# Nanobody swaps against a DUF3572 domain-containing protein

The target is a DUF3572 domain-containing protein from Alphaproteobacteria.

Target sequence: MNNHQAENIAIAALQYIAAHETYFDHFLASSGMEAEQIKHAITTVDFQISILDFICLDESLLLSFCQTAEIEPAEPYKAFQYLSYHN

Starting nanobody, numbered sequentially along the chain: QVQLQESGGGSVQAGGSLTLSCAASGYPLSLANMGWFRQAPGKENEGVAAISRGGALTTYADSVKGRFTISRDNAKDTVYLRMNSLKPEDTAIYYCASTLRDPGTGKYYTYWGQGTQVTVSS

Backbone model:
């Protein structure tokens, strides 16, 4: 796991969440963010961590994202750990 | 102030078992993603096990998979690492780590304990 891989997983997770209105609304509410803040925030490490934290909290969301993204279910949490411990 | 205190370390013969505890204070453990790390003499810090704040996800280093189990008890603000079938190469200082989101800034911070020594003799 490196920074580029972790960032790519975070961006993919955001795209997946944003495509699903109910999850997107929950993410905004839990993070305290407004939708217009997303485009500015996406490249920041703290935002990438927050996306990965959110998607990893709900097992059903995590598994459906990983199936769509064709990655192993452990990869989003490994990305979360990488960004949390290397910044 | 966030504080983490490891305990349960000690000396054990190869094949033995130990359970480490990490007591958290200054915040509700339920808000934290928790991990165990270790550092052997002359080696870099290695992630050993981690558990998500929801408790649904656990990860393990390949070197400990099947032998170590991470768990959390939010009511006691404590995270555990049960270590079975210990080997001399497990000898290290073990640290717990807590990753928390500051609700005021939205930033994530990682806090570390002071460590507990585990020594496995053959």
């Amino acid at each position: 796991m490196n920074n580029h891989q972790a960032e790519n997983i975070a961006i993919a997770a955001l795209q997946y969440i944003a495509a699903h209105e109910t999850y997107f609304d929950h993410f905004l509410a839990s993070s305290g963010m407004e939708a217009e803040q997303i485009k500015h925030a996406i490249t920041t490490v703290d935002f990438q961590i927050s996306i990965l934290d959110f998607i990893c909290l709900d097992e059903s969301l995590l598994l459906s994202f990983c199936q769509t993204a064709e990655i192993e279910p452990a990869e989003p949490y490994k990305a979360f750990q990488y960004l949390s411990y290397h910044n | 102030q966030v504080q983490l205190q490891e305990s349960g370390g000690g000396s054990v013969q190869a094949g033995g078992s130990l359970t480490l505890s990490c007591a958290a204070s200054g915040y509700p453990l339920s808000l934290a993603n928790m991990g165990w790390f270790r550092q052997a003499p002359g080696k870099e810090n290695e992630g050993v096990a981690a558990i998500s704040r929801g408790g649904a996800l656990t990860t393990y280093a390949d070197s400990v998979k099947g032998r170590f189990t991470i768990s959390r008890d939010n009511a006691k603000d404590t995270v555990y690492l049960r270590m079975n079938s210990l080997k001399p190469e497990d000898t290290a200082i073990y640290y717990c780590a807590s990753t928390l989101r500051d609700p005021g800034t939205g930033k994530y911070y990682t806090y570390w304990g002071q460590g507990t020594q585990v020594t496995v003799s053959s």

Every structure and binding outcome here is a computational prediction, and none comes from an assay.

## The CDR2 loop

Q: Would the nanobody swap S52N disrupt predicted binding?

A: No, it enhances it. The starting design has no reliable placement on the target, but this variant settles into one. N52 hydrogen-bonds to the backbone of target C56, rests against target Y77 and bonds to that tyrosine through its own backbone. Asparagine reaches farther than serine, which may let it anchor the loop. This variant becomes the parent, the design on which further swaps are made.

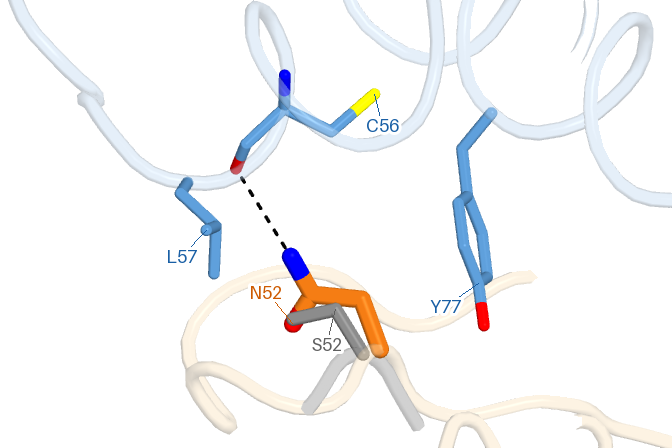
S52N near target C56, L57 and Y77, with the old side chain gray, the new one orange and target residues blue. These views use one predicted model apiece and draw its polar contacts as dashes; some don't hold up in repeat predictions, and the text doesn't count them.

Q: Is predicted binding preserved, improved or reduced following N52D?

A: Sharply reduced. The model can no longer place the nanobody with confidence. Aspartate has nearly the shape of asparagine, but it is negatively charged and lacks the amide's hydrogen-bond donor. It probably cannot replace the bond to the backbone of target C56, so N52 stays.

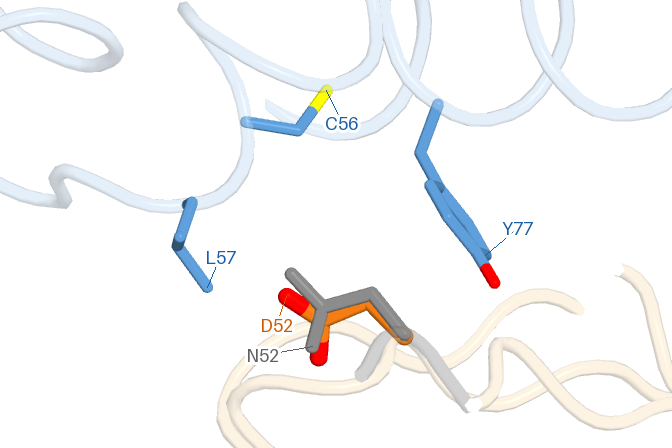
N52D beside target C56, L57 and Y77.

Q: Should A56R and T59I, together in CDR2, go into the affinity-maturation round?

A: Yes; the pair is predicted to boost binding. A56 has no lasting contact, and R56 only grazes target E59. T59 lies against target Y77 and hydrogen-bonds to Q81, while I59 trades that bond for packing across target Y77, K78 and Q81. Isoleucine plausibly suits the ring and carbon stretches of those side chains, but neither swap is tested alone. Both join the parent.

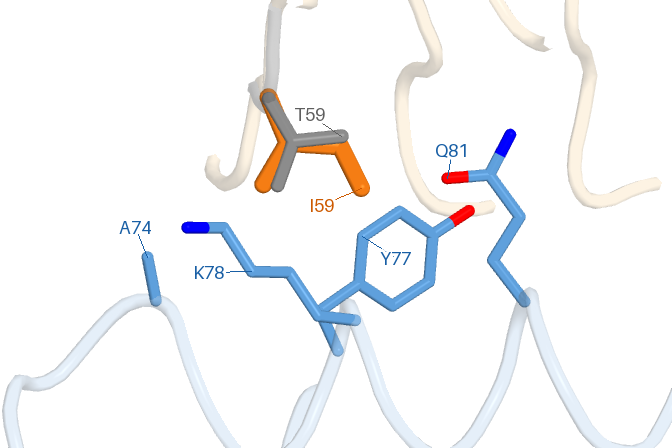
T59I with target A74, Y77, K78 and Q81.

## The CDR1 loop

Q: Would N33R disrupt binding in the model?

A: Yes, severely. The parent's N33 hydrogen-bonds to target D53 and sits against target F80, whereas the variant has no dependable binding position. Arginine might seem a natural partner for an aspartate, but it may be too long to fit this spot. The parent keeps N33.

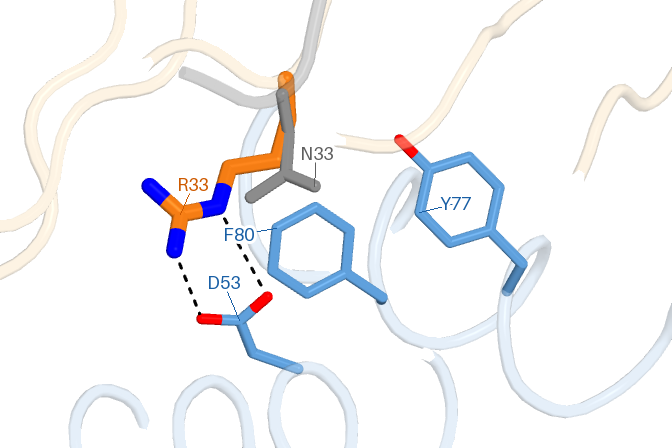
N33R near target D53, Y77 and F80.

Q: What happens to predicted binding with N33M in CDR1 plus L57V in CDR2?

A: It falls steeply, and the docking becomes uncertain. Methionine cannot reproduce the hydrogen bond from N33 to target D53. Valine is shorter than the nanobody's L57, and may not span the patch that leucine covers on target C56, L62 and Y77. Either swap could be responsible, and neither is kept.

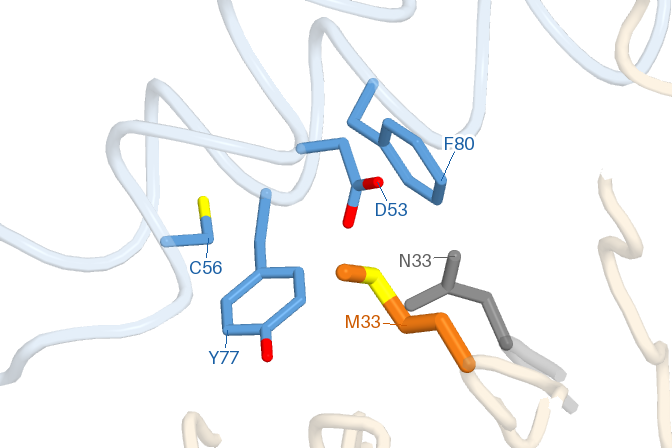
N33M among target D53, C56, Y77 and F80.

Q: Is G35W one to take into affinity maturation?

A: No; it is expected to undermine binding badly. G35 only brushes target Y85, and with tryptophan there the model finds no convincing complex. Light contact need not mean spare room: such a large ring may collide with the target or with the nanobody's own side chains. Glycine stays.

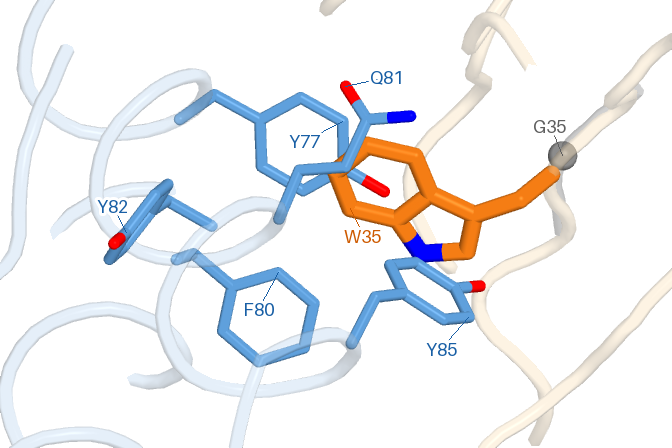
G35W laid onto the parent's pose, with target Y77, F80, Q81, Y82 and Y85.

## CDR3 and the flanks of CDR2

Q: Would Y108P, in CDR3, disrupt predicted binding?

A: Yes, drastically, leaving no trustworthy placement. Y108 lies across target I49, S50 and D53, hydrogen-bonds to D53, and bonds to target D46 through its backbone. Proline removes the aromatic surface and the backbone NH, and it constrains the loop. Any of these could explain the loss, and the swap is dropped.

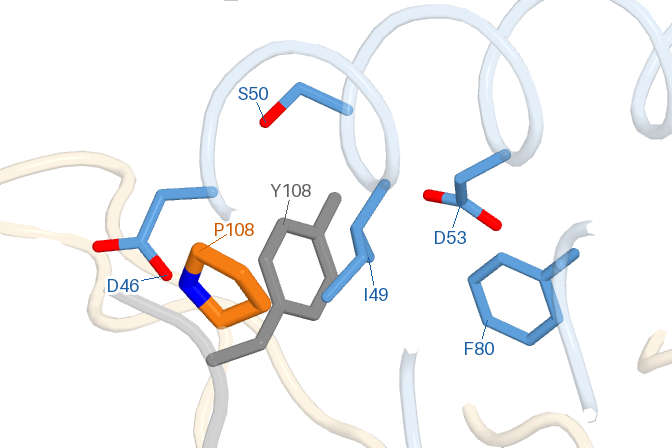
Y108P near target D46, I49, S50, D53 and F80.

Q: Is modelled binding preserved, improved or reduced following A50P in CDR2?

A: Reduced. A50 sits against target Q81, and proline keeps that contact while also reaching target Y77. However, the nanobody's I59 loses its hold on Q81. The rigid ring may shift its neighbors, so the added contact comes at a cost. The parent retains A50.

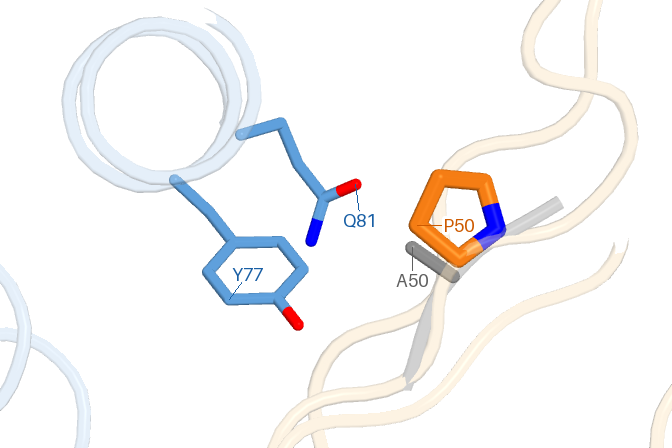
A50P beside target Y77 and Q81.

Q: Should I59L go into the affinity-maturation round?

A: Optional; predicted binding is about the same. Leucine still meets target Y77 and K78, though it gives up isoleucine's contact with Q81. The position seems to accept either shape of medium-sized hydrophobic side chain. With no clear gain, I59 remains.

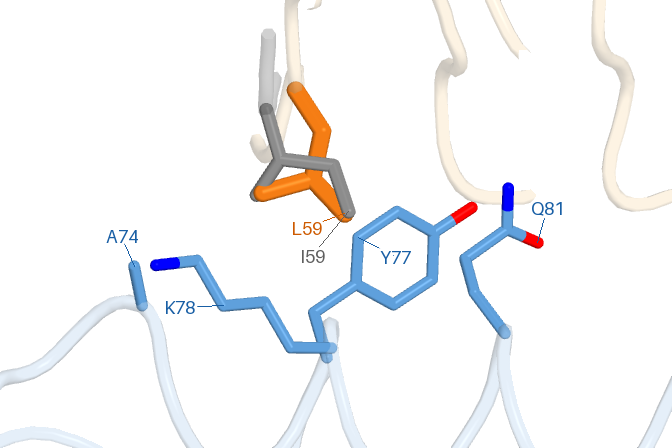
I59L with target A74, Y77, K78 and Q81.

Q: Would the CDR3 pair A97Y and Y108K disrupt binding in the model?

A: Yes, heavily, and the variant cannot be docked with confidence. A97 tucks against target Y85, where tyrosine may be too bulky. Lysine at 108 could in principle pair with target D46 or D53, but it lacks the flat ring that covers target I49 and S50. The effects cannot be separated, and both swaps are discarded.

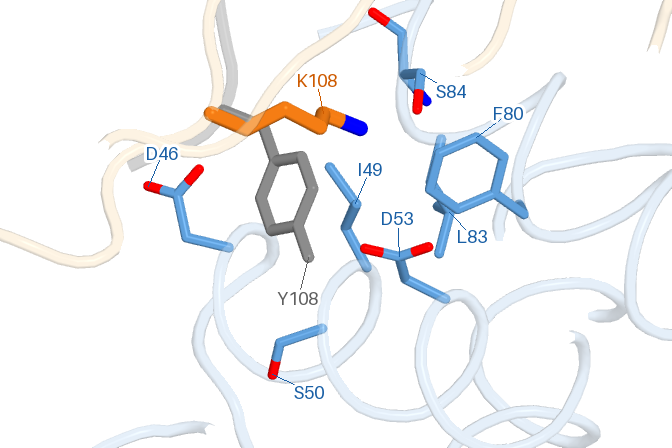
Y108K laid onto the parent's pose, with target D46, I49, S50, D53, F80, L83 and S84.

Q: How does predicted binding respond to G106Q in CDR3?

A: It drops sharply, with no settled binding position. G106 makes only glancing contact with target D46, so the contacts do not explain the result. The loop may need a backbone turn that glycine adopts more easily than glutamine. G106 is retained.

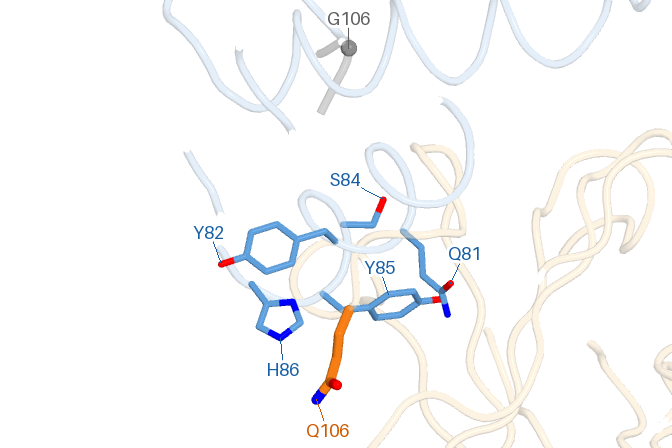
G106Q laid onto the parent's pose, with target Q81, Y82, S84, Y85 and H86.

Q: Does A50V belong in the affinity-maturation round?

A: No; it is predicted to weaken binding greatly. Alanine fits against target Q81, but with valine the model loses confidence in the whole arrangement. Together with the milder setback from proline, this suggests a tight space that is especially poor for a branched side chain. A50 stays.

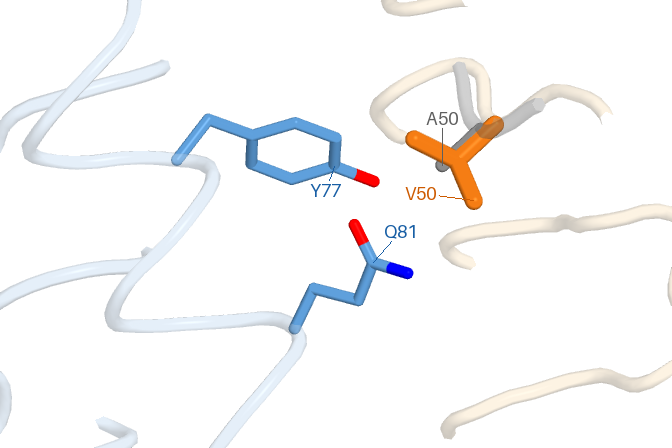
A50V beside target Y77 and Q81.

Q: Would A97V disrupt predicted binding?

A: Yes, by a wide margin. Valine still touches target Y85, as alanine does, but the nanobody's framework residue W112 loses its contact with that tyrosine. The extra bulk may push them apart, so a swap can keep its own contact and still spoil a neighbor's. The parent keeps A97.

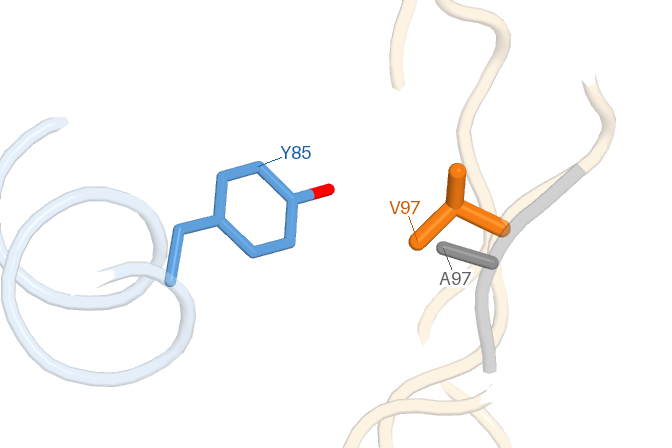
A97V next to target Y85.

Q: Is predicted binding preserved, improved or reduced following N52Q?

A: Reduced. Glutamine keeps the packing and backbone bond with target Y77, but loses the hydrogen bond to the backbone of target C56. Elsewhere, nanobody N33 switches its hydrogen bond from target D53 to Y77, and R56 settles against target E59. Nanobody R53 loses its packing with target D53, and R101 its bond to the backbone of target S31.

The longer amide seems to nudge the whole interface out of register. Alongside N52D, this suggests that both length and a donor group matter here. N52 remains.

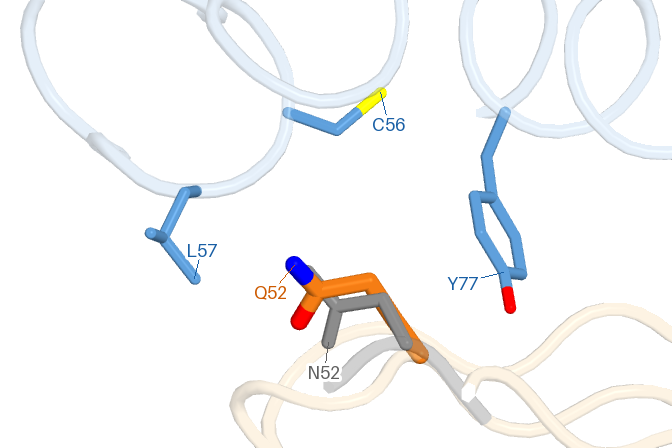
N52Q near target C56, L57 and Y77.

Q: Should N33Q in CDR1 and A50V in CDR2 go forward together into affinity maturation?

A: No; predicted binding suffers badly. The parent's contacts from N33 to target D53 and F80, and from A50 to target Q81, give way to an uncertain placement. Since A50V does this on its own, the variant says little about glutamine at 33. Neither swap is adopted.

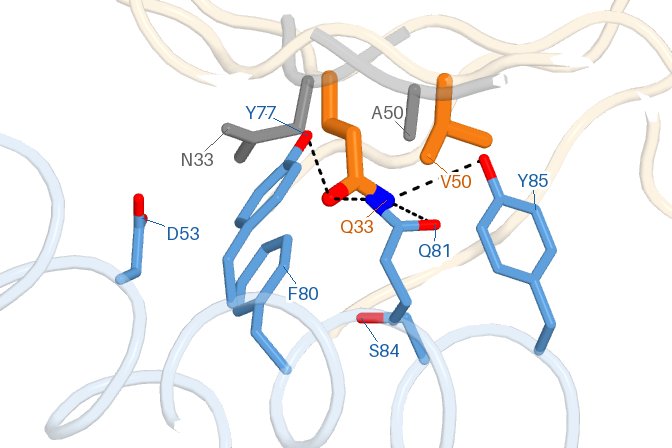
N33Q and A50V with target D53, Y77, F80, Q81, S84 and Y85.

## Around the target's F80

Q: Would Y108W disrupt binding in the model?

A: No, it enhances predicted binding. Tryptophan keeps tyrosine's backbone bond to target D46 and its packing across target I49, S50 and D53. The hydrogen bond to D53 goes, but new ones form with S50 and the backbone of D46, and the packing extends to target D46 and F80. The broader ring system probably fills this surface better while still offering a donor. W108 enters the parent.

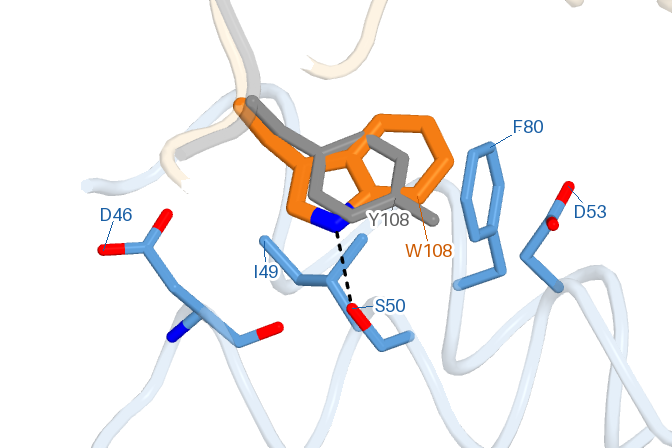
Y108W among target D46, I49, S50, D53 and F80.

Q: Is predicted binding preserved, improved or reduced following T99V in CDR3?

A: Improved. Threonine hydrogen-bonds to target Y85, whereas valine nestles against target F80, S84 and Y85. The nanobody's N33 also gains a hydrogen bond to target Y77. Valine has almost the same shape, with a methyl in place of the hydroxyl, so this aromatic patch appears to prefer a nonpolar partner. V99 is carried forward.

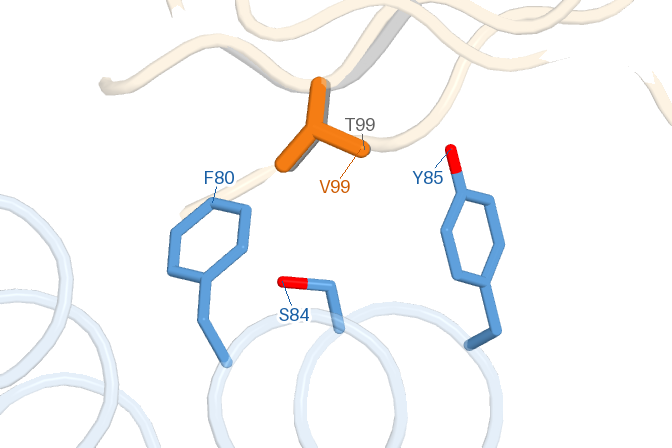
T99V with target F80, S84 and Y85.

Q: Should N33H go into the affinity-maturation round?

A: Yes; it is expected to boost binding. Histidine preserves the hydrogen bonds to target D53 and Y77 and the contact with F80, and it adds packing against Y77. Nanobody R101 loses some packing with target S31, yet the variant still comes out ahead. A compact polar ring may serve both the aspartate and the aromatics in a way that long, flexible arginine cannot. H33 is kept.

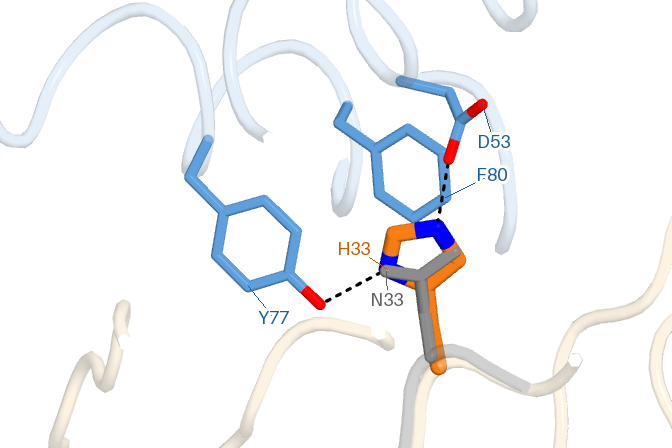
N33H beside target D53, Y77 and F80.

## The whole interface

The best design carries N33H, S52N, A56R, T59I, T99V and Y108W. Its interface is modelled with confidence, and its predicted binding is far better than that of the starting nanobody.

Final sequence: QVQLQESGGGSVQAGGSLTLSCAASGYPLSLAHMGWFRQAPGKENEGVAAINRGGRLTIYADSVKGRFTISRDNAKDTVYLRMNSLKPEDTAIYYCASVLRDPGTGKWYTYWGQGTQVTVSS

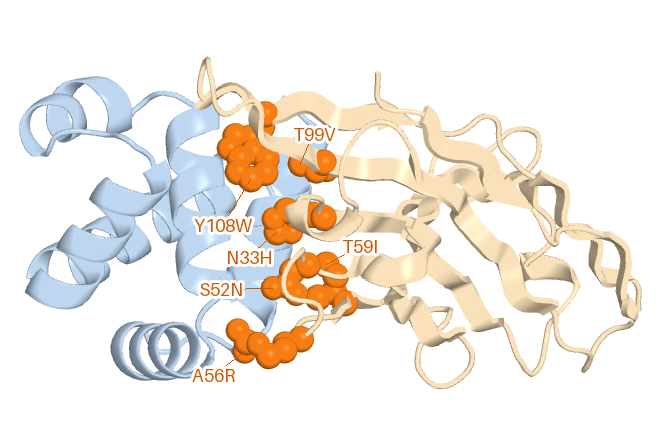
The final complex, with the target pale blue, the nanobody pale orange and side chains that differ from the start as orange spheres.

The predictions favor a binder that covers the target's helical face around Y77, F80 and Y85, with hydrogen bonds at well-defined spots. In CDR2, that means a short, neutral amide at 52 to reach the backbone of target C56, and isoleucine or leucine at 59 against target Y77 and K78. The nanobody's L57 and R53 complete this side, the latter forming a salt bridge with target D53, though neither is varied alone.

In CDR1, they favor histidine at 33, which combines polar bonds with ring packing between target D53, Y77 and F80. In CDR3, they favor tryptophan at 108 across the patch from target D46 to D53, and nonpolar valine at 99 against target F80 and Y85. That tyrosine also meets nanobody A97, T110 and the framework's F37 and W112.

The predictions argue against enlarging the nanobody's small residues G35, A50, A97 and G106, even where contact looks light. They also disfavor a negative charge or a longer amide at 52, arginine at 33, and losing the aromatic ring at 108.